The target was a bacterial CHRD domain-containing protein: MTVSLGQQNGSGESGSATLTKVGDRTKVVINLQSSSATAISQPAHIHKGSCAKLDPTPQYALTNVRVGKSTTTVNVKLDDLRKGSYAINVHKSMADLKTYVACGDIGSAKPSPSGGSGGYKY

The starting binder was a nanobody (VHH), numbered sequentially along its chain: QVQLVESGGGLVRTGGSLRLSCAASGSVDSSYVFKWYRQAPGLQREWIATIINNREPGYASSVEGRFTGSRENEETVYLYLNNLEPEDTAVYYCEVSRWGDDPDYWGQGTQVTVSS

Co-folded model of the target and the binder:
Amino acid sequence: MTVSLGQQNGSGESGSATLTKVGDRTKVVINLQSSSATAISQPAHIHKGSCAKLDPTPQYALTNVRVGKSTTTVNVKLDDLRKGSYAINVHKSMADLKTYVACGDIGSAKPSPSGGSGGYKY
Amino acid sequence: QVQLVESGGGLVRTGGSLRLSCAASGSVDSSYVFKWYRQAPGLQREWIATIINNREPGYASSVEGRFTGSRENEETVYLYLNNLEPEDTAVYYCEVSRWGDDPDYWGQGTQVTVSS
Repeated sequence: MTVSLGQQNGSGESGSATLTKVGDRTKVVINLQSSSATAISQPAHIHKGSCAKLDPTPQYALTNVRVGKSTTTVNVKLDDLRKGSYAINVHKSMADLKTYVACGDIGSAKPSPSGGSGGYKY
Repeated sequence: QVQLVESGGGLVRTGGSLRLSCAASGSVDSSYVFKWYRQAPGLQREWIATIINNREPGYASSVEGRFTGSRENEETVYLYLNNLEPEDTAVYYCEVSRWGDDPDYWGQGTQVTVSS
């Protein structure tokens, strides 16, 4: 499954995460793009909640995003992540863990439908 | 609430090593993040290391490869200072905070002096 990672706090950083079932674990691959110079190493986690209301205490650690990429196999079933309320969150740097730069919802969140090409307007 | 005590500073020759420690008291658990900073006279306080439970520490480029942070337990962290140079002379501070918006707590610092 693919999770869209939207920029946070005007970071100019966005991308996607690919979640793949690996037995009873989940492989998470982050690909992040930046409109400015890429930070050297950006901490990433799975948190409880949604990007709109995120539990600031991380649930599962991912490898830091380096050169726009992070690859981690976490000890949690993909189905449990889908059924729960979880988000993938990227922090600005090891020096600034409180500022978020990218986030995407997992689980029950559904992608917004594409805008209808013949749709109505209000 | 949280009190921090740094120790292990002192006078050391160029190329020498020291181990700094930071011991927290109060309600500090694995959800807390420890950081090390330093401040040389007349300069701004510089972030140098971040220590998170069950993760690789992060370092500023100025100290990476020479300094190593570790967490002994939920309440105590170390900073190993290796291959010290006179430019490392500063007061070294420990800071601890929780994730989110909780207040940061600071120690009073420990002096490191590196002589030629």

The site comprised target strand residues His45, Ala61 and His91 and the loop stretches Pro56–Pro58 and Met94–Lys98. At the start, binder Val33, Trp47, Thr50 and Ile52 covered target Met94, Ala95 and Leu97, with binder Lys35 and Thr50 hydrogen-bonding to that loop's backbone. Binder Trp99 lay against target His45, Pro58, His91 and Leu97, while binder Arg55 reached the region around His45. Every structure and binding outcome here came from computation, not measurement.

## Trial 1

With p.Ser31Thr + p.Asp104Thr, predicted affinity increased over the starting design. In CDR1, Thr31 rested against target Thr57, where serine had made no steady contact, plausibly helped by its added methyl group. In CDR3, position 104 gave up its salt bridge to target Lys98, and binder Ile52 and Arg55 lost contact with target Leu97 and His45, respectively. Neither substitution was tested alone. Both were carried forward into the parent, the running best on which each trial was built.

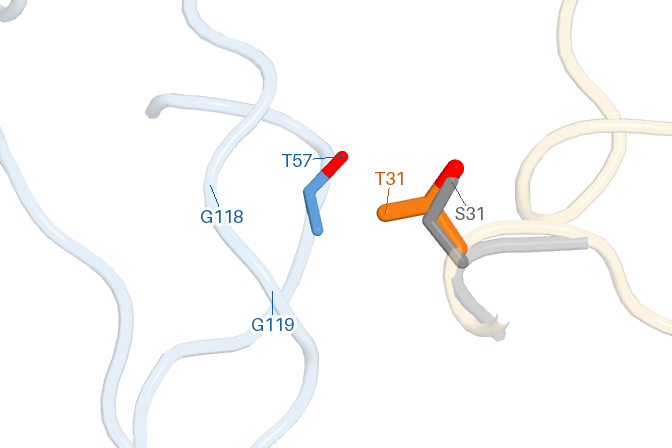
The p.Ser31Thr site near target Thr57, with the old binder laid onto the new pose, the old side chain gray, the new one orange and target residues blue. Only one of the repeated predictions is pictured each time, with dashes for its possible hydrogen bonds; the description keeps to bonds found in a majority of the models.

## Trial 2

The combination p.Arg55Asn + p.Pro57Asp + p.Trp99Phe left predicted affinity about the same, and the parent was kept. In CDR2, Asn55 lost arginine's contacts with target Ala61 and the Leu62 backbone, although neighbouring Glu56 gained a hydrogen bond to target His45. Position 57 stayed peripheral. In CDR3, Phe99 lost target His45 but held Pro58 and Leu97 and added a backbone hydrogen bond with Lys98, suggesting that a smaller aromatic ring could do much of tryptophan's work.

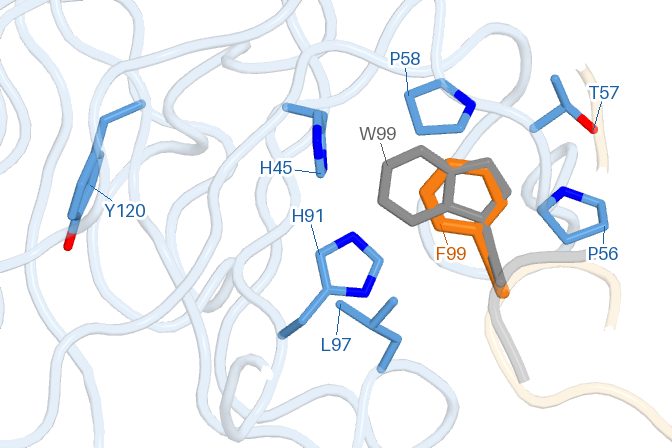
The p.Trp99Phe site among target His45, Pro58, His91 and Leu97.

## Trial 3

The pair p.Glu56Ile + p.Asp101Tyr was predicted to weaken binding and was dropped. In CDR2, position 56 exchanged a salt bridge with target Arg66 for a glancing contact with Met94, and binder Arg55 left target Ala61. Tyr101 in CDR3 settled against target Pro56, but that packing apparently did not offset the losses.

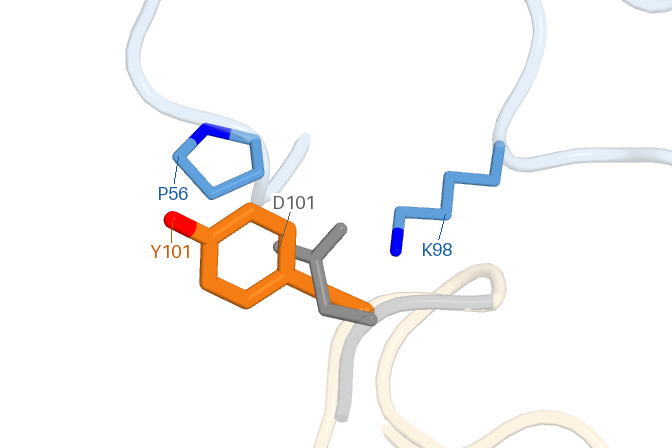
The p.Asp101Tyr site with target Pro56 and Lys98.

## Trial 4

After p.Arg55Asp + p.Gly100Tyr, the modelled interface deteriorated. Asp55 hydrogen-bonded to target His45 in place of arginine's contacts with Ala61 and Leu62. Binder Tyr100 in CDR3 met target Pro56, and binder Glu56 gained target Asn64. These contacts did not explain the decline, though replacing a flexible glycine may have strained CDR3.

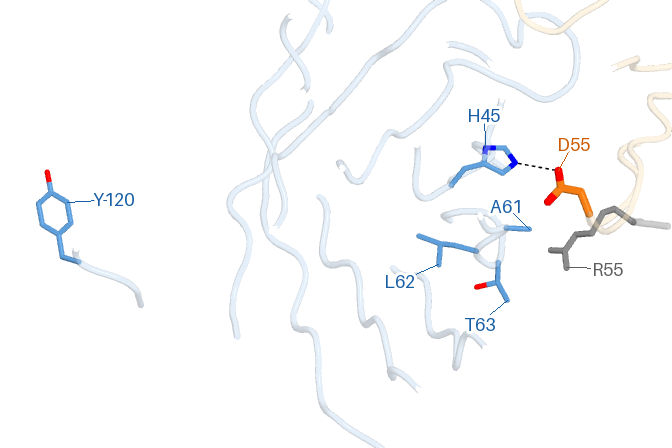
The p.Arg55Asp site beside target His45, Ala61 and Leu62.

## Trial 5

With p.Ser30Phe + p.Asp101Glu, predicted affinity was essentially unchanged, so neither was kept. Position 30 in CDR1 made no steady target contact with either side chain. The longer Glu101 leaned on target Pro56, which aspartate had only grazed, without evident benefit.

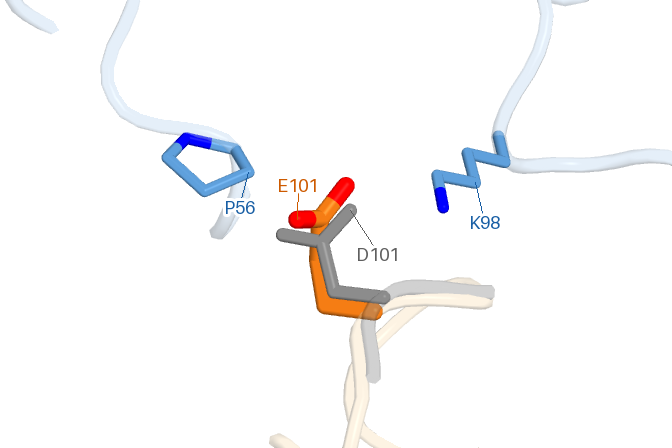
The p.Asp101Glu site with target Pro56 and Lys98.

## Trial 6

The set p.Ile52Met + p.Asn54Gln + p.Trp99Asn decreased predicted affinity. In CDR2, Met52 preserved the contact with target Met94, and position 54 remained unengaged. Asn99 hydrogen-bonded to target Thr57 but lost tryptophan's packing against His45, Pro58 and Leu97. Losing that broad ring surface was the likeliest cause, despite new polar links from binder Arg55 to target His45 and binder Asp102 to target Lys98.

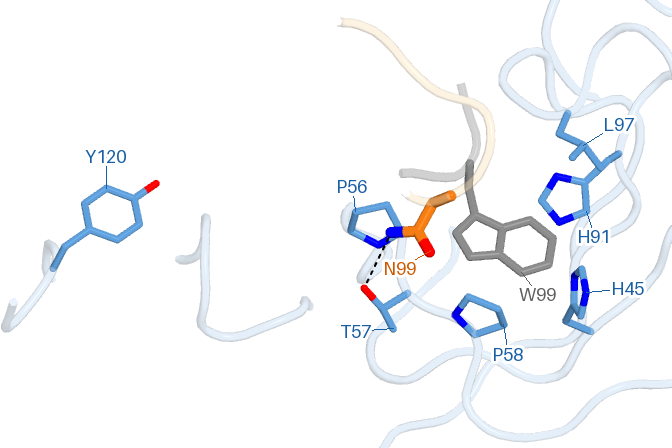
The p.Trp99Asn site among target His45, Thr57, Pro58 and Leu97.

## Trial 7

Together, p.Asn54Gln + p.Gly58Ser + p.Asp101Ser were predicted to weaken binding. Gln54 stayed clear of the target, while Ser58 in CDR2 and Ser101 made fuller contact with target Met94 and Pro56, respectively. However, framework Trp47 lost target Met94, and binder Thr31 and Arg55 lost target Thr57 and Ala61. A side chain at position 58 may have disturbed the fit around Met94.

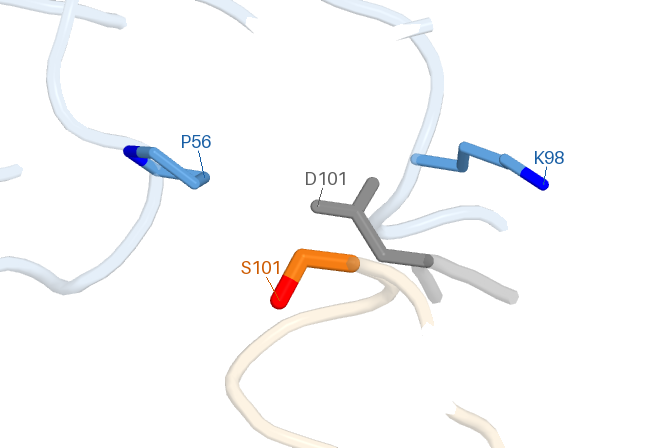
The p.Asp101Ser site with target Pro56 and Lys98.

## Trial 8

With p.Thr50Glu + p.Arg55Glu + p.Trp99Asn, the modelled interface deteriorated sharply. The variant could not be placed reliably, so its contacts were unknown. In the parent, Thr50 in CDR2 had bonded to the target Met94 backbone, Arg55 to the target Leu62 backbone, and Trp99 had covered target Pro58 and Leu97. Adding charge beside Met94 while removing the aromatic ring probably suited this largely nonpolar patch poorly.

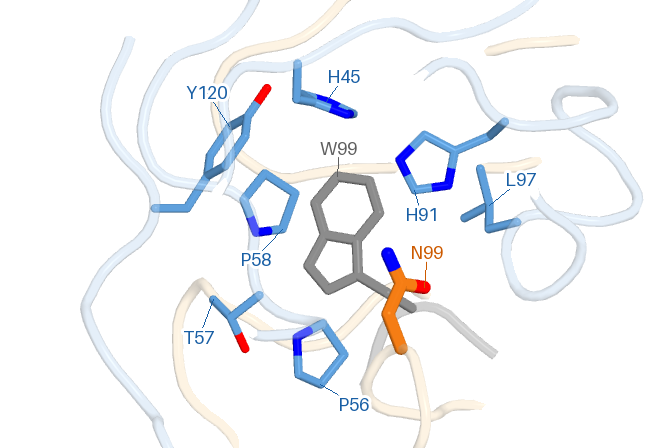
The p.Trp99Asn site near target His45, Pro58 and Leu97, with the variant laid onto the parent's pose.

## Trial 9

The substitutions p.Lys35Ile + p.Arg55Phe + p.Trp99Asp greatly decreased predicted affinity, and no dependable binding arrangement emerged. Isoleucine could not supply the hydrogen bond from CDR1 Lys35 to the target Ala95 backbone, nor phenylalanine the one from Arg55 to target Leu62. Aspartate also replaced a large packing surface with a small charged group. The individual costs could not be separated.

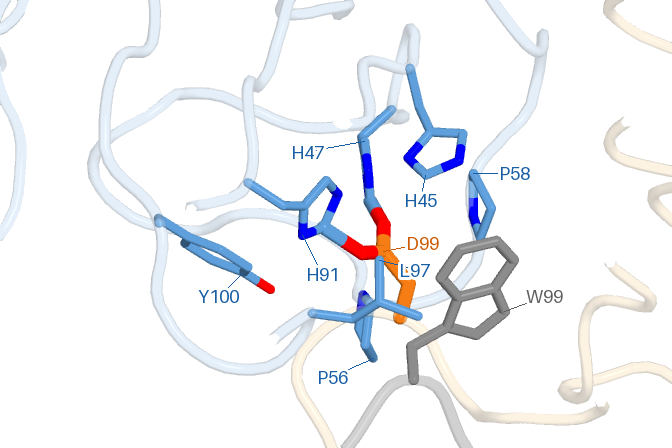
The p.Trp99Asp site with target His45, Pro58, His91 and Leu97.

## Trial 10

For p.Val33Ile + p.Arg55Ala, predicted affinity decreased. Ile33 in CDR1 met target Leu97 as valine had. Ala55, probably too short, lost target Ala61 and Leu62, and binder Ile52 came away from target Met94. Because Asn55 had shed the same contacts without a net penalty in trial 2, the disturbance near Met94 may also have mattered.

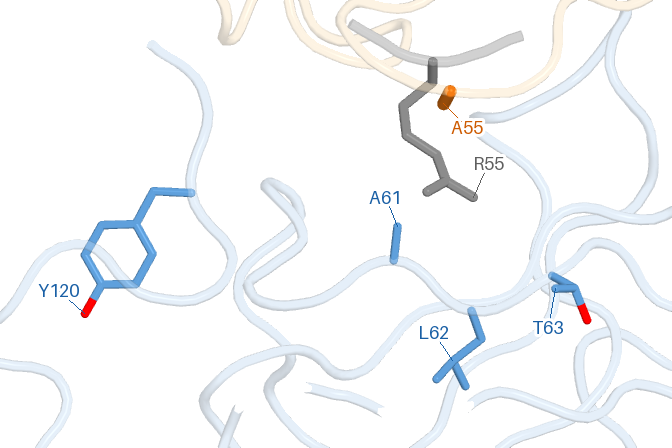
The p.Arg55Ala site beside target Ala61 and Leu62.

## Trial 11

The pair p.Arg55Glu + p.Ser97Thr was predicted to strengthen binding, and both joined the parent. Glu55 gave up the target Leu62 backbone bond but kept Ala61, and it both lay against and hydrogen-bonded to target His45, a suitable partner for a carboxylate. Thr97 in CDR3 had no steady target contact, yet binder Trp99 gained target Thr57 and His91, and binder Ile52 regained target Leu97. The branched threonine may have helped shape the loop, though either substitution could have been responsible.

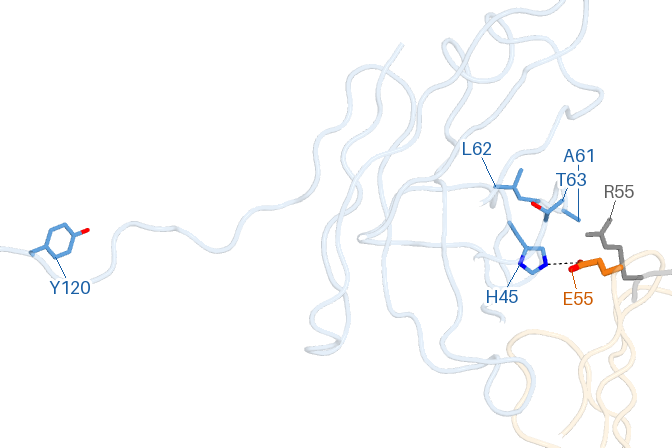
The p.Arg55Glu site beside target His45, Ala61 and Leu62.

## Trial 12

With p.Pro57Lys + p.Asp102Glu + p.Pro103Arg, the modelled interface improved, and all three were carried forward. Lys57 only brushed target Met94, as proline had. In CDR3, Glu102 came just within reach of target Lys98, and Arg103 stayed unengaged. The clearer change was that binder Glu56 took over target His45 and Ala61 from Glu55. Removing the prolines may have let the loops settle differently.

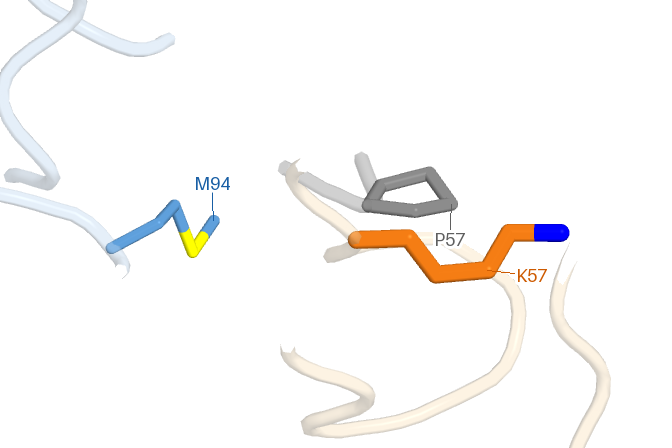
The p.Pro57Lys site near target Met94.

## Trial 13

The combination p.Thr31Asn + p.Trp99Ser was predicted to weaken binding severely. The nanobody adopted a different pose, with neither new residue in steady target contact. Thr31 had merely skimmed target Thr57, whereas Trp99 had spanned target Thr57, Pro58, His91 and Leu97, making loss of the ring the more plausible cause.

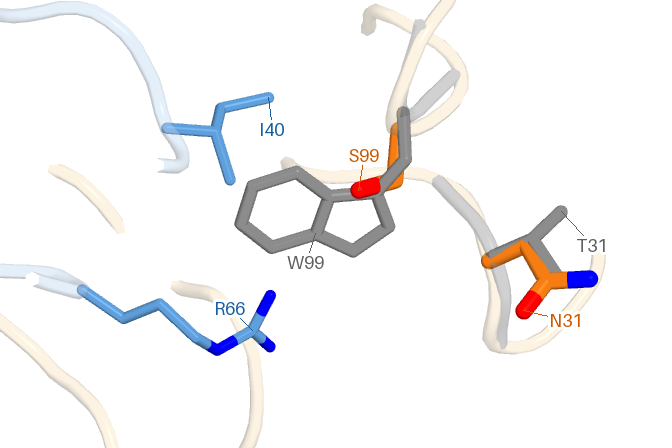
The p.Trp99Ser + p.Thr31Asn sites with target Ile40 and Arg66, the old binder laid onto the new pose.

## Trial 14

After p.Gly100Phe + p.Thr104Val, predicted affinity decreased. Phe100 pressed against target Pro56, and Val104 lost a faint contact with target Lys98, which gained hydrogen bonds from binder Thr97 and the binder Arg98 backbone. As in trial 4, an aromatic residue at position 100 added packing in a poorer design, hinting that glycine mattered for loop shape.

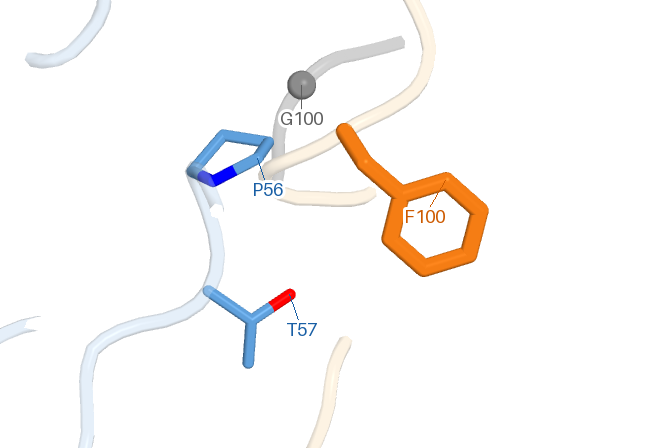
The p.Gly100Phe site beside target Pro56 and Thr57.

## Trial 15

With p.Ile52Lys + p.Trp99Glu + p.Gly100Leu, predicted affinity fell steeply, and the binder's placement became uncertain. Ile52 and Trp99 had both rested on target Leu97, with Ile52 also covering target Met94. Charged replacements were probably poor partners for those hydrophobic side chains, and Leu100 may have added loop strain.

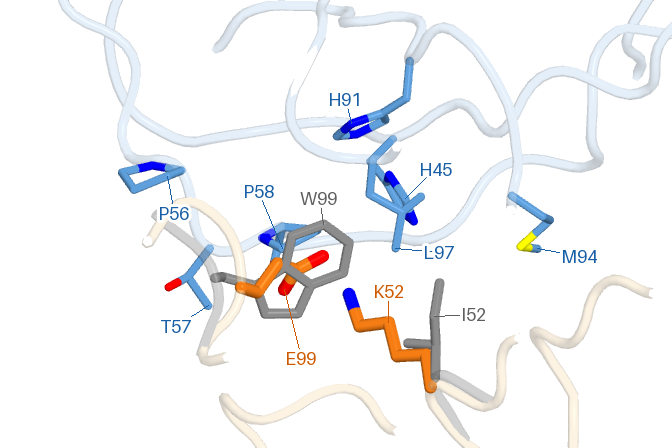
The p.Trp99Glu + p.Ile52Lys sites near target Pro58, Met94 and Leu97, with the variant laid onto the parent's pose.

## Trial 16

The pair p.Lys57Ala + p.Asp101Ser made no appreciable difference to predicted binding, and the parent stood. Ala57 grazed target Met94 as lysine had, while Ser101 kept only a light touch on target Lys98 in place of Asp101's backbone hydrogen bond. Neither parental side chain appeared essential.

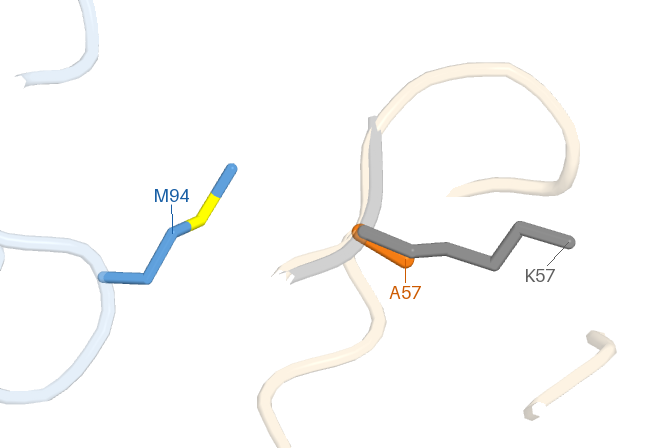
The p.Lys57Ala site near target Met94.

## Trial 17

Under p.Lys57Leu + p.Gly58Leu, the modelled interface deteriorated markedly. Leu57 remained at the fringe of target Met94, while Leu58 sat against it more fully than glycine had. The contacts alone did not account for so large a decline. Since position 57 had accepted several side chains, crowding or backbone strain at position 58 seemed likelier, consistent with trial 7.

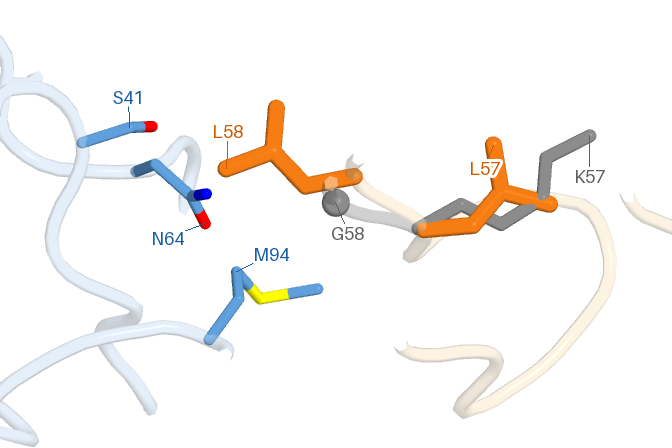
The p.Gly58Leu + p.Lys57Leu sites with target Ser41, Asn64 and Met94.

## Trial 18

The set p.Thr50Phe + p.Glu56Gln + p.Gly100Trp brought a large decrease in predicted affinity and yielded no trustworthy pose. Phe50 lacked threonine's hydroxyl for bonding to the target Met94 backbone, Gln56 removed the charge beside target His45, and Trp100 put bulk near target Pro56. Any of these could have contributed.

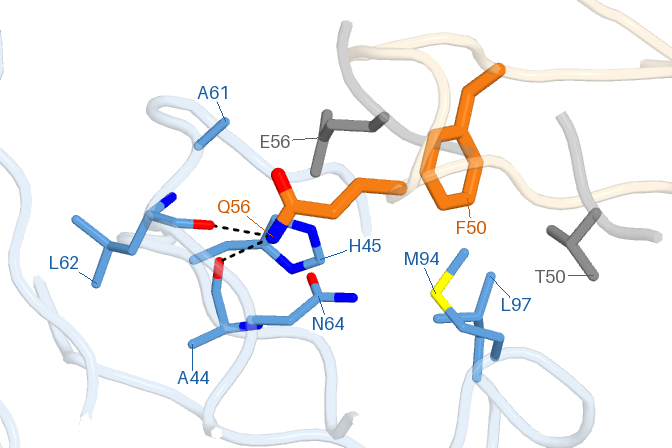
The p.Glu56Gln + p.Thr50Phe sites with target His45, Ala61, Met94 and Leu97.

## Trial 19

Combined, p.Lys35Leu + p.Thr50Leu + p.Ile52Ala were predicted to weaken binding. Leu35 met target Ala95 and Leu50 met target Met94 and Leu97, but the backbone hydrogen bonds made by their predecessors disappeared, and Ala52 lost contact. The pose shifted, with binder Glu56 leaving target Ala61 and binder Trp99 exchanging target Thr57 for Pro43. Nonpolar packing and new CDR3 contacts with target Leu97 and Lys98 apparently did not compensate.

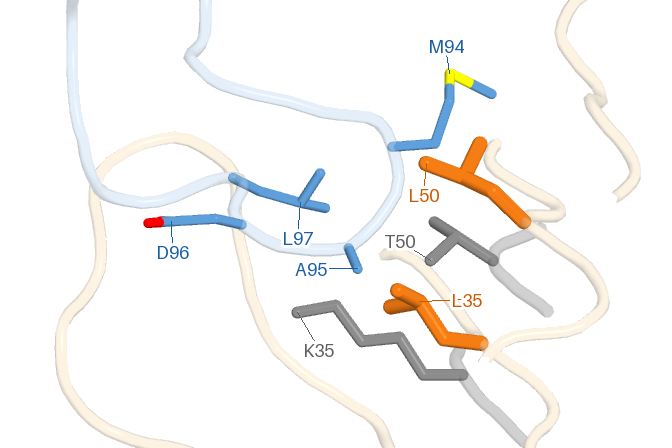
The p.Thr50Leu + p.Lys35Leu sites along target Met94, Ala95, Asp96 and Leu97.

## Final design

The best design overall came from trial 12: QVQLVESGGGLVRTGGSLRLSCAASGSVDSTYVFKWYRQAPGLQREWIATIINNEEKGYASSVEGRFTGSRENEETVYLYLNNLEPEDTAVYYCEVTRWGDERTYWGQGTQVTVSS

It carried p.Ser31Thr + p.Arg55Glu + p.Pro57Lys + p.Ser97Thr + p.Asp102Glu + p.Pro103Arg + p.Asp104Thr. Its interface was modelled with confidence, and its predicted binding was far better than that of the starting design.

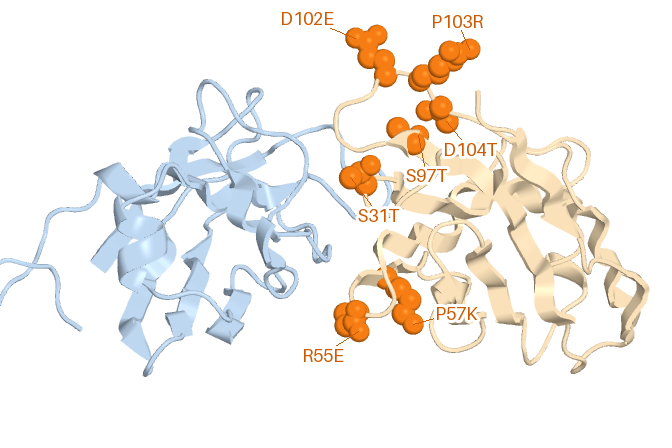
The whole final complex, with the target pale blue, the binder pale orange and side chains that differ from the start as orange spheres.

The predictions favored keeping the original core and adjusting the loops around it, although grouped substitutions left each position's role an inference. Against target Met94, Ala95 and Leu97, they favored hydrophobic binder residues Val33, Trp47 and Ile52, with Lys35 and Thr50 donating hydrogen bonds to the target backbone. At binder position 99 they favored an aromatic ring spanning target Pro58 and Leu97, with tryptophan retained and phenylalanine apparently tolerated. A CDR2 glutamate at position 55 or 56 suited target His45 and Ala61, while binder positions 30, 57 and 101 allowed some variety.

The predictions disfavored designs with small polar or acidic residues at binder position 99, charged residues at 50 or 52, nonpolar replacements for Lys35 or Thr50, or side chains in place of Gly58 and Gly100, even where those side chains added contact with the target.